User: What surface does this nanobody cover on its target, the bacterial biotin carboxyl carrier protein of acetyl-CoA carboxylase?

Target: MAVKAQISGVFYRAAGPGEAVFVEVGTLVRKGQTLALLESMKLFSKIKASADGEVAEICVQNEDAVSGGQVLFRLKRL

Starting nanobody: QVQLAETGGGLVQPGGARTLSCAASESVSRFISMGWYRQAPGKPRELVAEIDSNGSTTYGDSLKGRFTISRDNAANTVNLQMNNLAPEDTALYYCNAAIVRRRRLYEYWGQGTQVTVSS

Co-folded model of the target and the binder:
């Protein structure tokens, strides 16, 4: 199951600089749980888990520029 | 410091309805998200509903369309309309809000309001 960027922007793995990442590969997540932040035009939004599951893949790196529709995470249902 | 205050809890009969309200000490338009979580005794805290700054909503899977979240900018509240309540909805309901300042996410929680559905 893919979690995609809704719009183009900058991808962040943590709540702020120097903070622990929201998730790693293998993290169990619940629907709605924050996986990352997306910054577009100085406005932030959450990237949320689309279902309960396990993070199988993190497809981009912290501070990467991403395009709308780009796959950011893959979740594995348990 | 952001403060969140929940109101609207209490005892309700099965099949009943109830609206929870969360008042914030800052304008609700400043948060990137606000929402409701719940925790029943012996269970983990779970998402009930969340509304983002653009109006997008996310609901927990167990609610079967019975709950609706809305933001009221004039009243400066985020409200949870709960319909057709059942004993399994008995829980402590928490308001949650997130704001980004200087590229750092801050998260705040209310004290919670108890909703009890009698069997």
């Amino acid at each position: 199951m893919a979690v995609k960027a809704q719009i183009s922007g900058v991808f962040y793995r943590a709540a702020g600089p120097g903070e622990a990442v929201f998730v790693e590969v293998g993290t169990l997540v619940r629907k709605g749980q924050t996986l990352a932040l997306l910054e577009s035009m100085k406005l932030f939004s959450k990237i949320k888990a689309s279902a309960d599951g396990e993070v199988a893949e993190i497809c981009v790196q912290n501070e990467d520029a991403v395009s709308g529709g780009q796959v950011l995470f893959r979740l594995k249902r348990l | 410091q952001v403060q969140l205050a929940e109101t609207g809890g209490g005892l309700v009969q099965p099949g009943g309805a109830r609206t929870l309200s969360c008042a914030a000490s800052e304008s609700v338009s400043r948060f990137i998200s606000m929402g409701w979580y719940r925790q029943a005794p012996g269970k983990p805290r779970e998402l009930v509903a969340e509304i983002d700054s653009n109006g997008s909503t996310t609901y927990g899977d167990s609610l079967k369309g019975r709950f609706t979240i809305s933001r009221d900018n004039a009243a400066n509240t985020v409200n949870l309309q709960m319909n057709n309540l059942a004993p399994e909805d008995t829980a402590l309901y928490y308001c949650n809000a997130a704001i980004v300042r200087r590229r750092r996410l801050y998260e705040y929680w209310g004290q919670g309001t108890q909703v009890t559905v009698s069997s």

Reply: It covers a patch of strands and loops. The target offers nonpolar side chains at F22, L37 and F44, positive charges at R30, K31, K46 and K48, and negative charges at E19 and E39. Numbering runs sequentially along each chain, with no antibody scheme. All structures and binding verdicts here come from modeling, not measurement. Each round mutates the nanobody and compares it with the baseline, the best design so far.

User: What does D52->T do in CDR2?

Reply: It is predicted to bind worse. D52 forms a salt bridge with target K48, whereas the neutral threonine makes no lasting contact, and binder I32 also loses touch with target K46. The missing charge pair is the likely cost, and D52 stays.

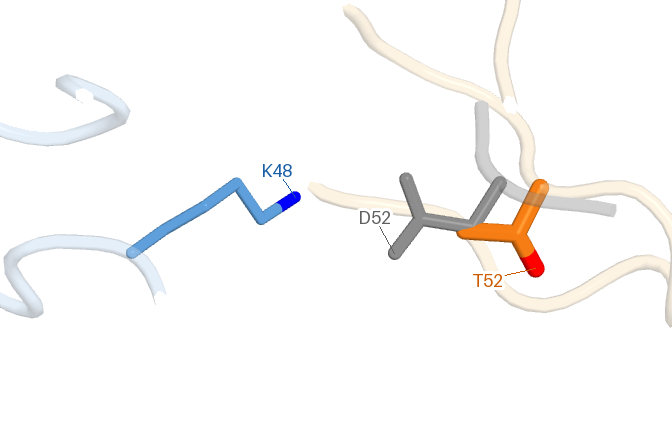
D52->T near target K48, with the old side chain gray, the new one orange and target residues blue. Each close-up shows one of several predicted models, with close polar atoms joined by dashes; only those that persist from model to model count as bonds in the text.

User: And S33->N, in CDR1?

Reply: This is expected to hurt badly. S33 hydrogen-bonds to target K46, but with asparagine the model cannot place the nanobody reliably. Asparagine can hydrogen-bond too, so its extra bulk or different geometry may be the trouble.

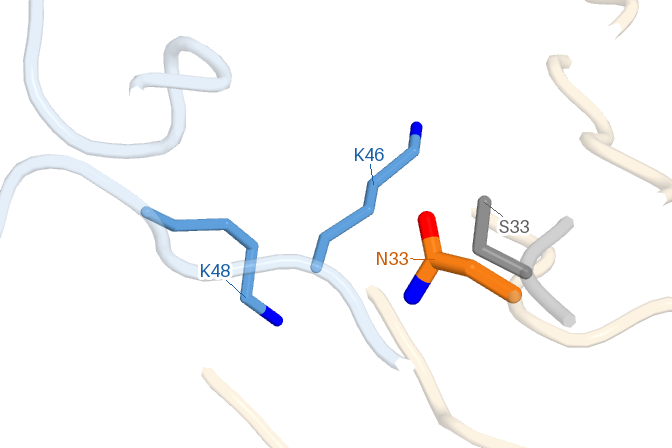
S33->N with target K46 and K48.

User: How does V100->R fare in CDR3?

Reply: It is a far poorer predicted binder. Valine rests against the ring of target F44, and the arginine variant has no trustworthy docked structure. A long, charged side chain plausibly fits badly in that nonpolar spot.

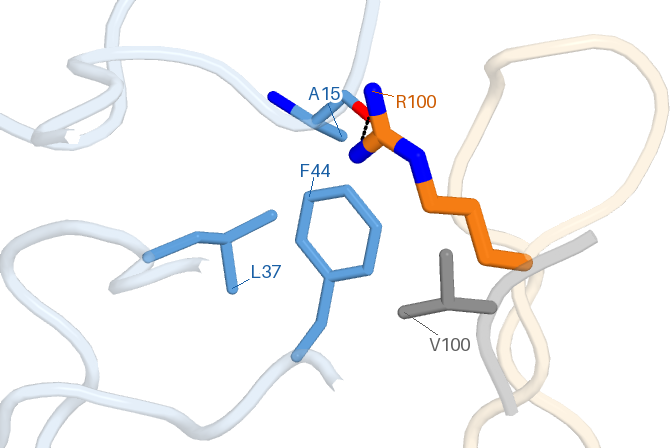
V100->R with target A15, L37 and F44.

User: What about V100->L?

Reply: Leucine is also predicted to bind much worse. The complex becomes too uncertain to tell whether the contact with target F44 survives. Being hydrophobic is apparently not enough, and valine's compact, branched shape may matter. V100 stays.

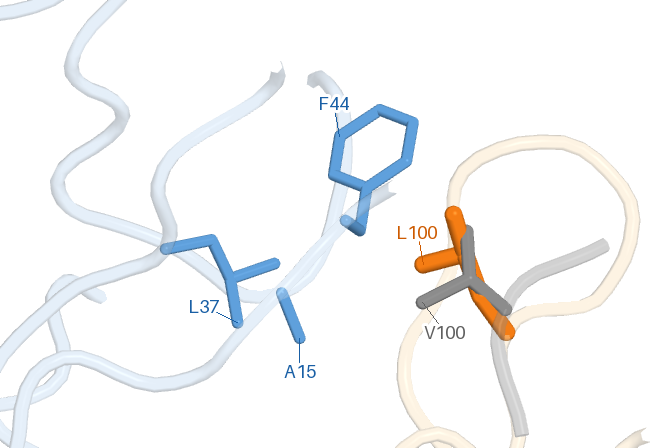
V100->L with target A15, L37 and F44.

User: What happens with N54->D in CDR2?

Reply: It is expected to help, and D54 joins the baseline. Neither residue holds a consistent contact with the target, and binder I32 loses its contact with target K46, so the contacts don't explain the gain. Longer-range attraction to the target's lysines is one possibility.

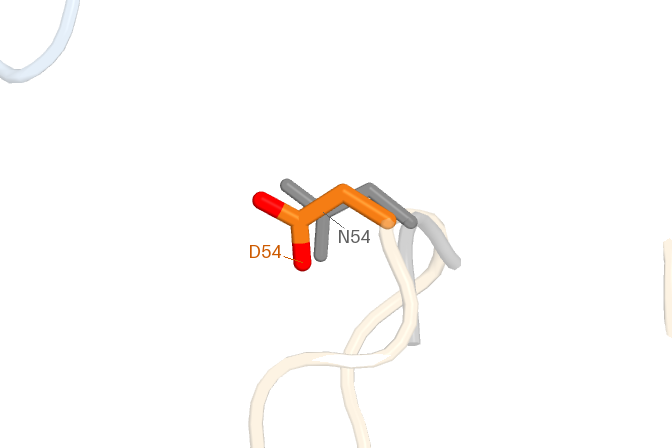
N54->D, with no target residue close enough to be drawn.

User: How about R104->P in CDR3?

Reply: That is predicted to destabilize the complex severely. In the baseline, R104 lies against target G16 and E19 and forms a salt bridge with the latter. Proline yields no dependable binding arrangement, perhaps because it removes the charge while also restricting the loop's backbone.

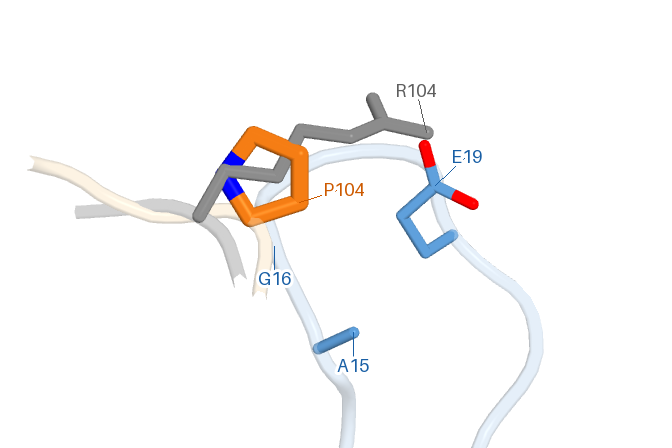
R104->P with target A15, G16 and E19.

User: What does D52->E give?

Reply: A poorer predicted binder, so aspartate stays. Glutamate keeps the salt bridge with target K48, but binder S33 no longer nestles against target K46. Taken with the threonine result, this suggests that both charge and length matter, with the longer acid disturbing its neighbors.

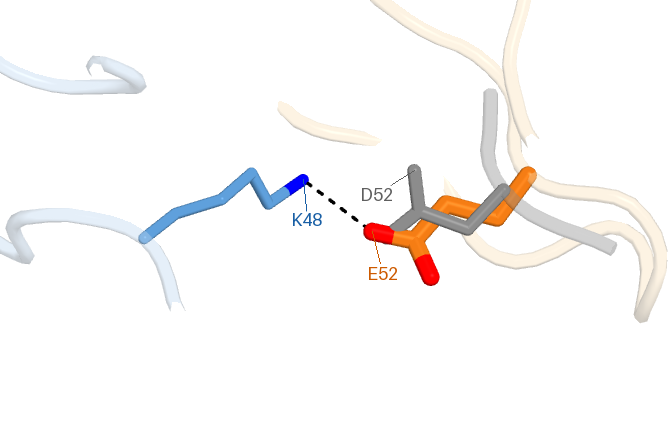
D52->E with target K48.

User: And R104->G?

Reply: It is predicted to bind far worse. Glycine has no side chain to replace arginine's contacts with target G16 and E19, and the docking becomes uncertain. Flexible glycine and rigid proline fare alike, which points to their shared loss of the arginine and its salt bridge.

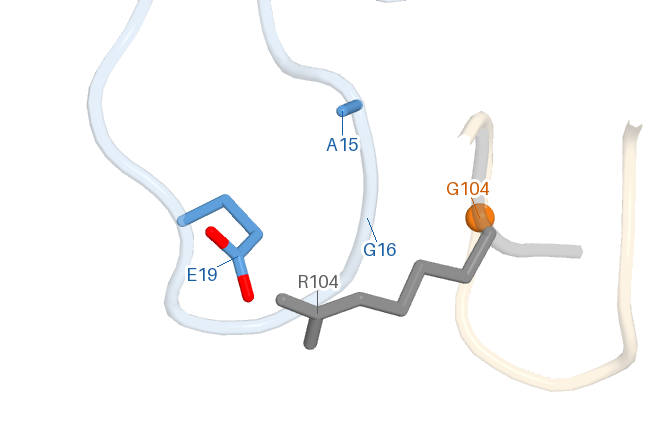
R104->G with target A15, G16 and E19.

User: What comes of L105->M in CDR3?

Reply: It is predicted to stabilize the complex, so the baseline now carries D54 and M105. Like leucine, methionine touches target A15, F22 and L37 and keeps a backbone-to-backbone hydrogen bond with A15. A baseline salt bridge between binder E107 and target K46 disappears. The contacts give no clear reason for the gain, though the flexible methionine may settle more comfortably into this nonpolar patch.

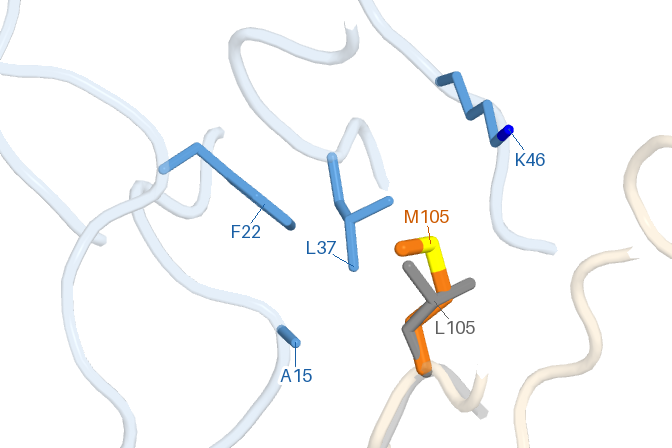
L105->M with target A15, F22, L37 and K46.

User: How does E50->L do in CDR2?

Reply: The mutation is expected to hurt. E50 forms salt bridges with target K46 and K48, while leucine merely leans on K48, and binder T58 loses its hydrogen bond to that lysine. New contacts, from binder L47 to target K31 and from binder M105 to target K46, apparently cannot repay the lost polar network. E50 stays.

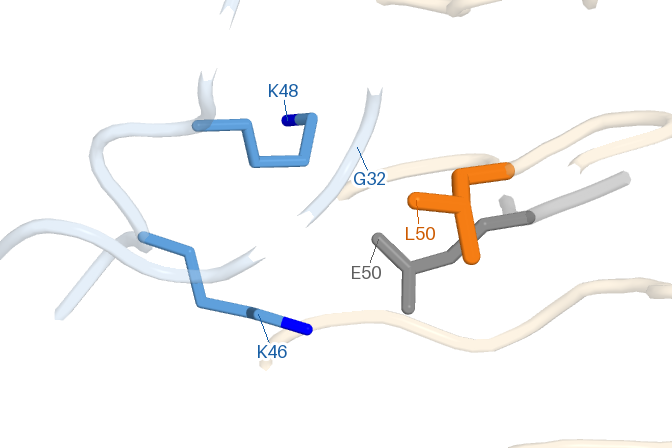
E50->L with target G32, K46 and K48.

User: What about M105->E?

Reply: It is a much poorer predicted binder. Methionine covers target A15, F22 and L37, whereas glutamate leaves the model without a convincing complex. Burying a charge against those nonpolar residues is probably costly, even with target K46 nearby.

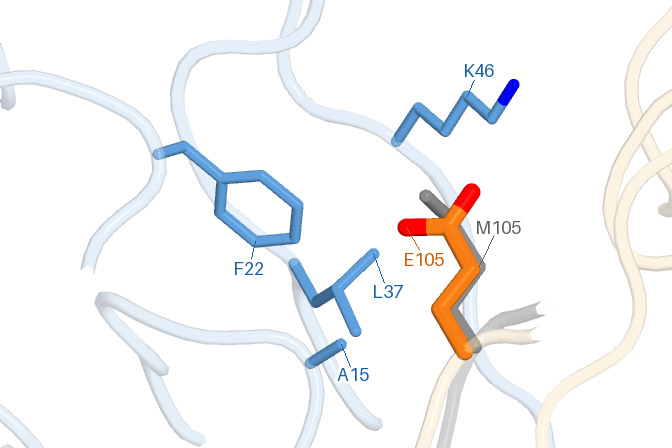
M105->E with target A15, F22, L37 and K46.

User: And V100->A?

Reply: Alanine is predicted to bind far worse. It still touches target F44, but binder R103 loses its own contact with that ring, while binder R104 gains a hydrogen bond to the backbone of target P17. These shifts hint at a rearranged CDR3. Since arginine, leucine and alanine all fall well short, valine's particular size and shape seem to be what fits.

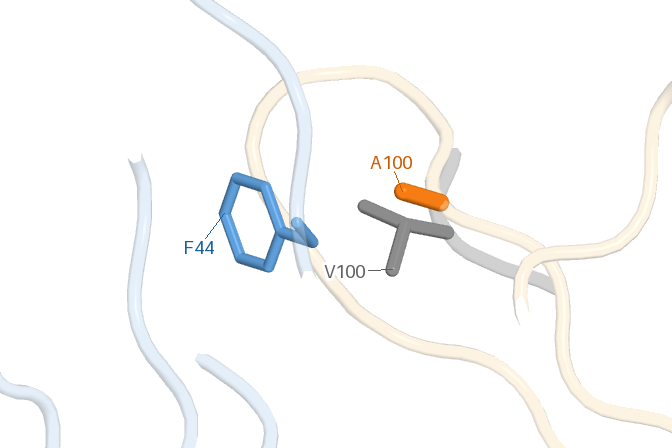
V100->A with target F44.

User: What does I32->Y do in CDR1?

Reply: It is predicted to destabilize the complex greatly. In the current baseline, I32 sits against target F44, and with tyrosine no reliable placement emerges. The large ring and its hydroxyl may not fit the space that isoleucine occupies.

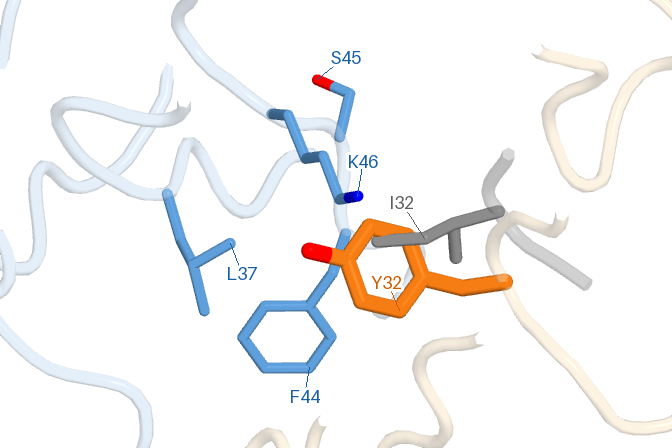
I32->Y with target L37, F44, S45 and K46.

User: How does M105->F fare?

Reply: It is a better predicted binder, and F105 enters the baseline alongside D54. Phenylalanine keeps the backbone hydrogen bond to target A15 and the contacts with A15, F22 and L37, and it also reaches target K46. Binder I32 gains contacts with target S45 and K46, while binder R104 loses touch with target G16. The broad ring probably fills the nonpolar patch more fully, extending to the lysine's hydrocarbon stem.

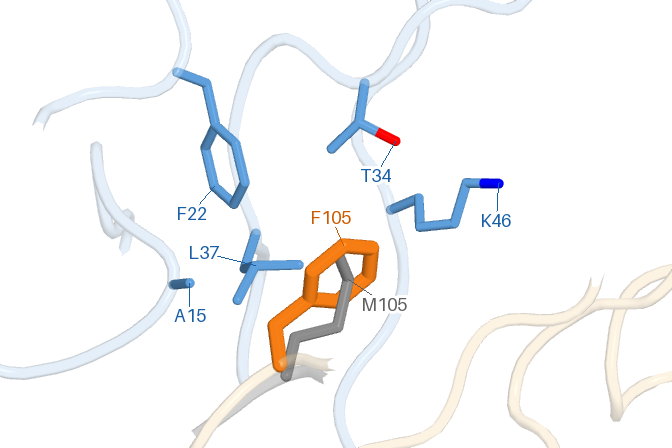
M105->F with target A15, F22, T34, L37 and K46.

User: What happens with I32->A?

Reply: It is expected to hurt a great deal. Isoleucine now lies along target S45 and K46, and trimming it to alanine leaves the binding position unresolved. With tyrosine also faring badly, a medium-sized aliphatic residue seems to suit, whether by meeting the target or by supporting CDR1.

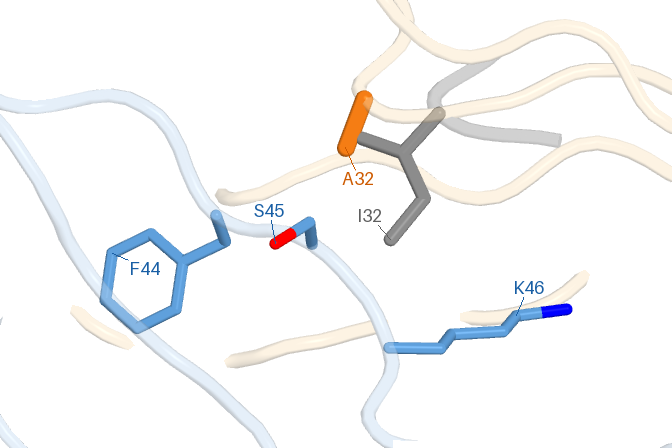
I32->A with target F44, S45 and K46.

User: And F105->V?

Reply: Valine is predicted to bind much worse, so F105 stays. The ring spans target A15, F22, L37 and K46, while the valine variant gives no credible model of the complex. Valine is nonpolar, but it is probably too short to fill the space that leucine, methionine and phenylalanine reach.

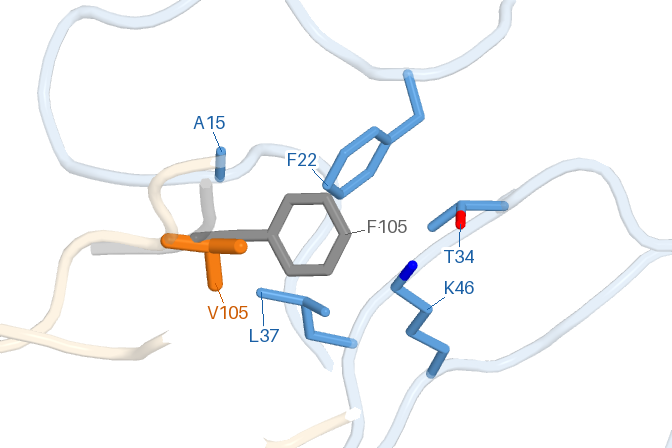
F105->V with target A15, F22, T34, L37 and K46.

User: Which design comes out best overall?

Reply: The one carrying N54->D and L105->F, the latter reached by way of methionine. It is predicted to bind far better than the starting nanobody, and its interface is modeled with confidence.

Final nanobody: QVQLAETGGGLVQPGGARTLSCAASESVSRFISMGWYRQAPGKPRELVAEIDSDGSTTYGDSLKGRFTISRDNAANTVNLQMNNLAPEDTALYYCNAAIVRRRRFYEYWGQGTQVTVSS

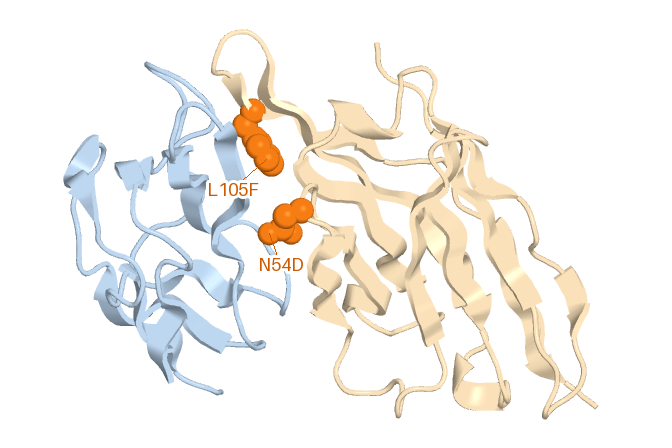
The whole final complex, with the target pale blue, the binder pale orange and the side chains that differ from the start as orange spheres.

User: So what does this target want from a binder?

Reply: The predictions favor a large nonpolar side chain at binder position 105, over target A15, F22 and L37, with phenylalanine the best of those tried. Nearby they favor closely fitted aliphatic residues: V100 against target F44, and I32 along target S45 and K46.

They also favor complementary polar groups. Target K46 and K48 are met by the binder's acidic E50 and D52 and the small hydroxyl side chains of S33 and T58, while target E19 pairs with binder R104. Aspartate is preferred to asparagine at binder position 54, despite making no consistent contact.

Other modeled contacts go untested by mutation, as does T58. Binder R103 meets target Y12 and E39, binder L47, Y59 and D61 meet target K31, and binder P44 and R45 meet target R30.

The predictions argue against removing the charges at binder positions 50, 52 and 104, lengthening the acid at 52, resizing the residues at 32, 33 and 100, or putting a short or charged side chain at 105.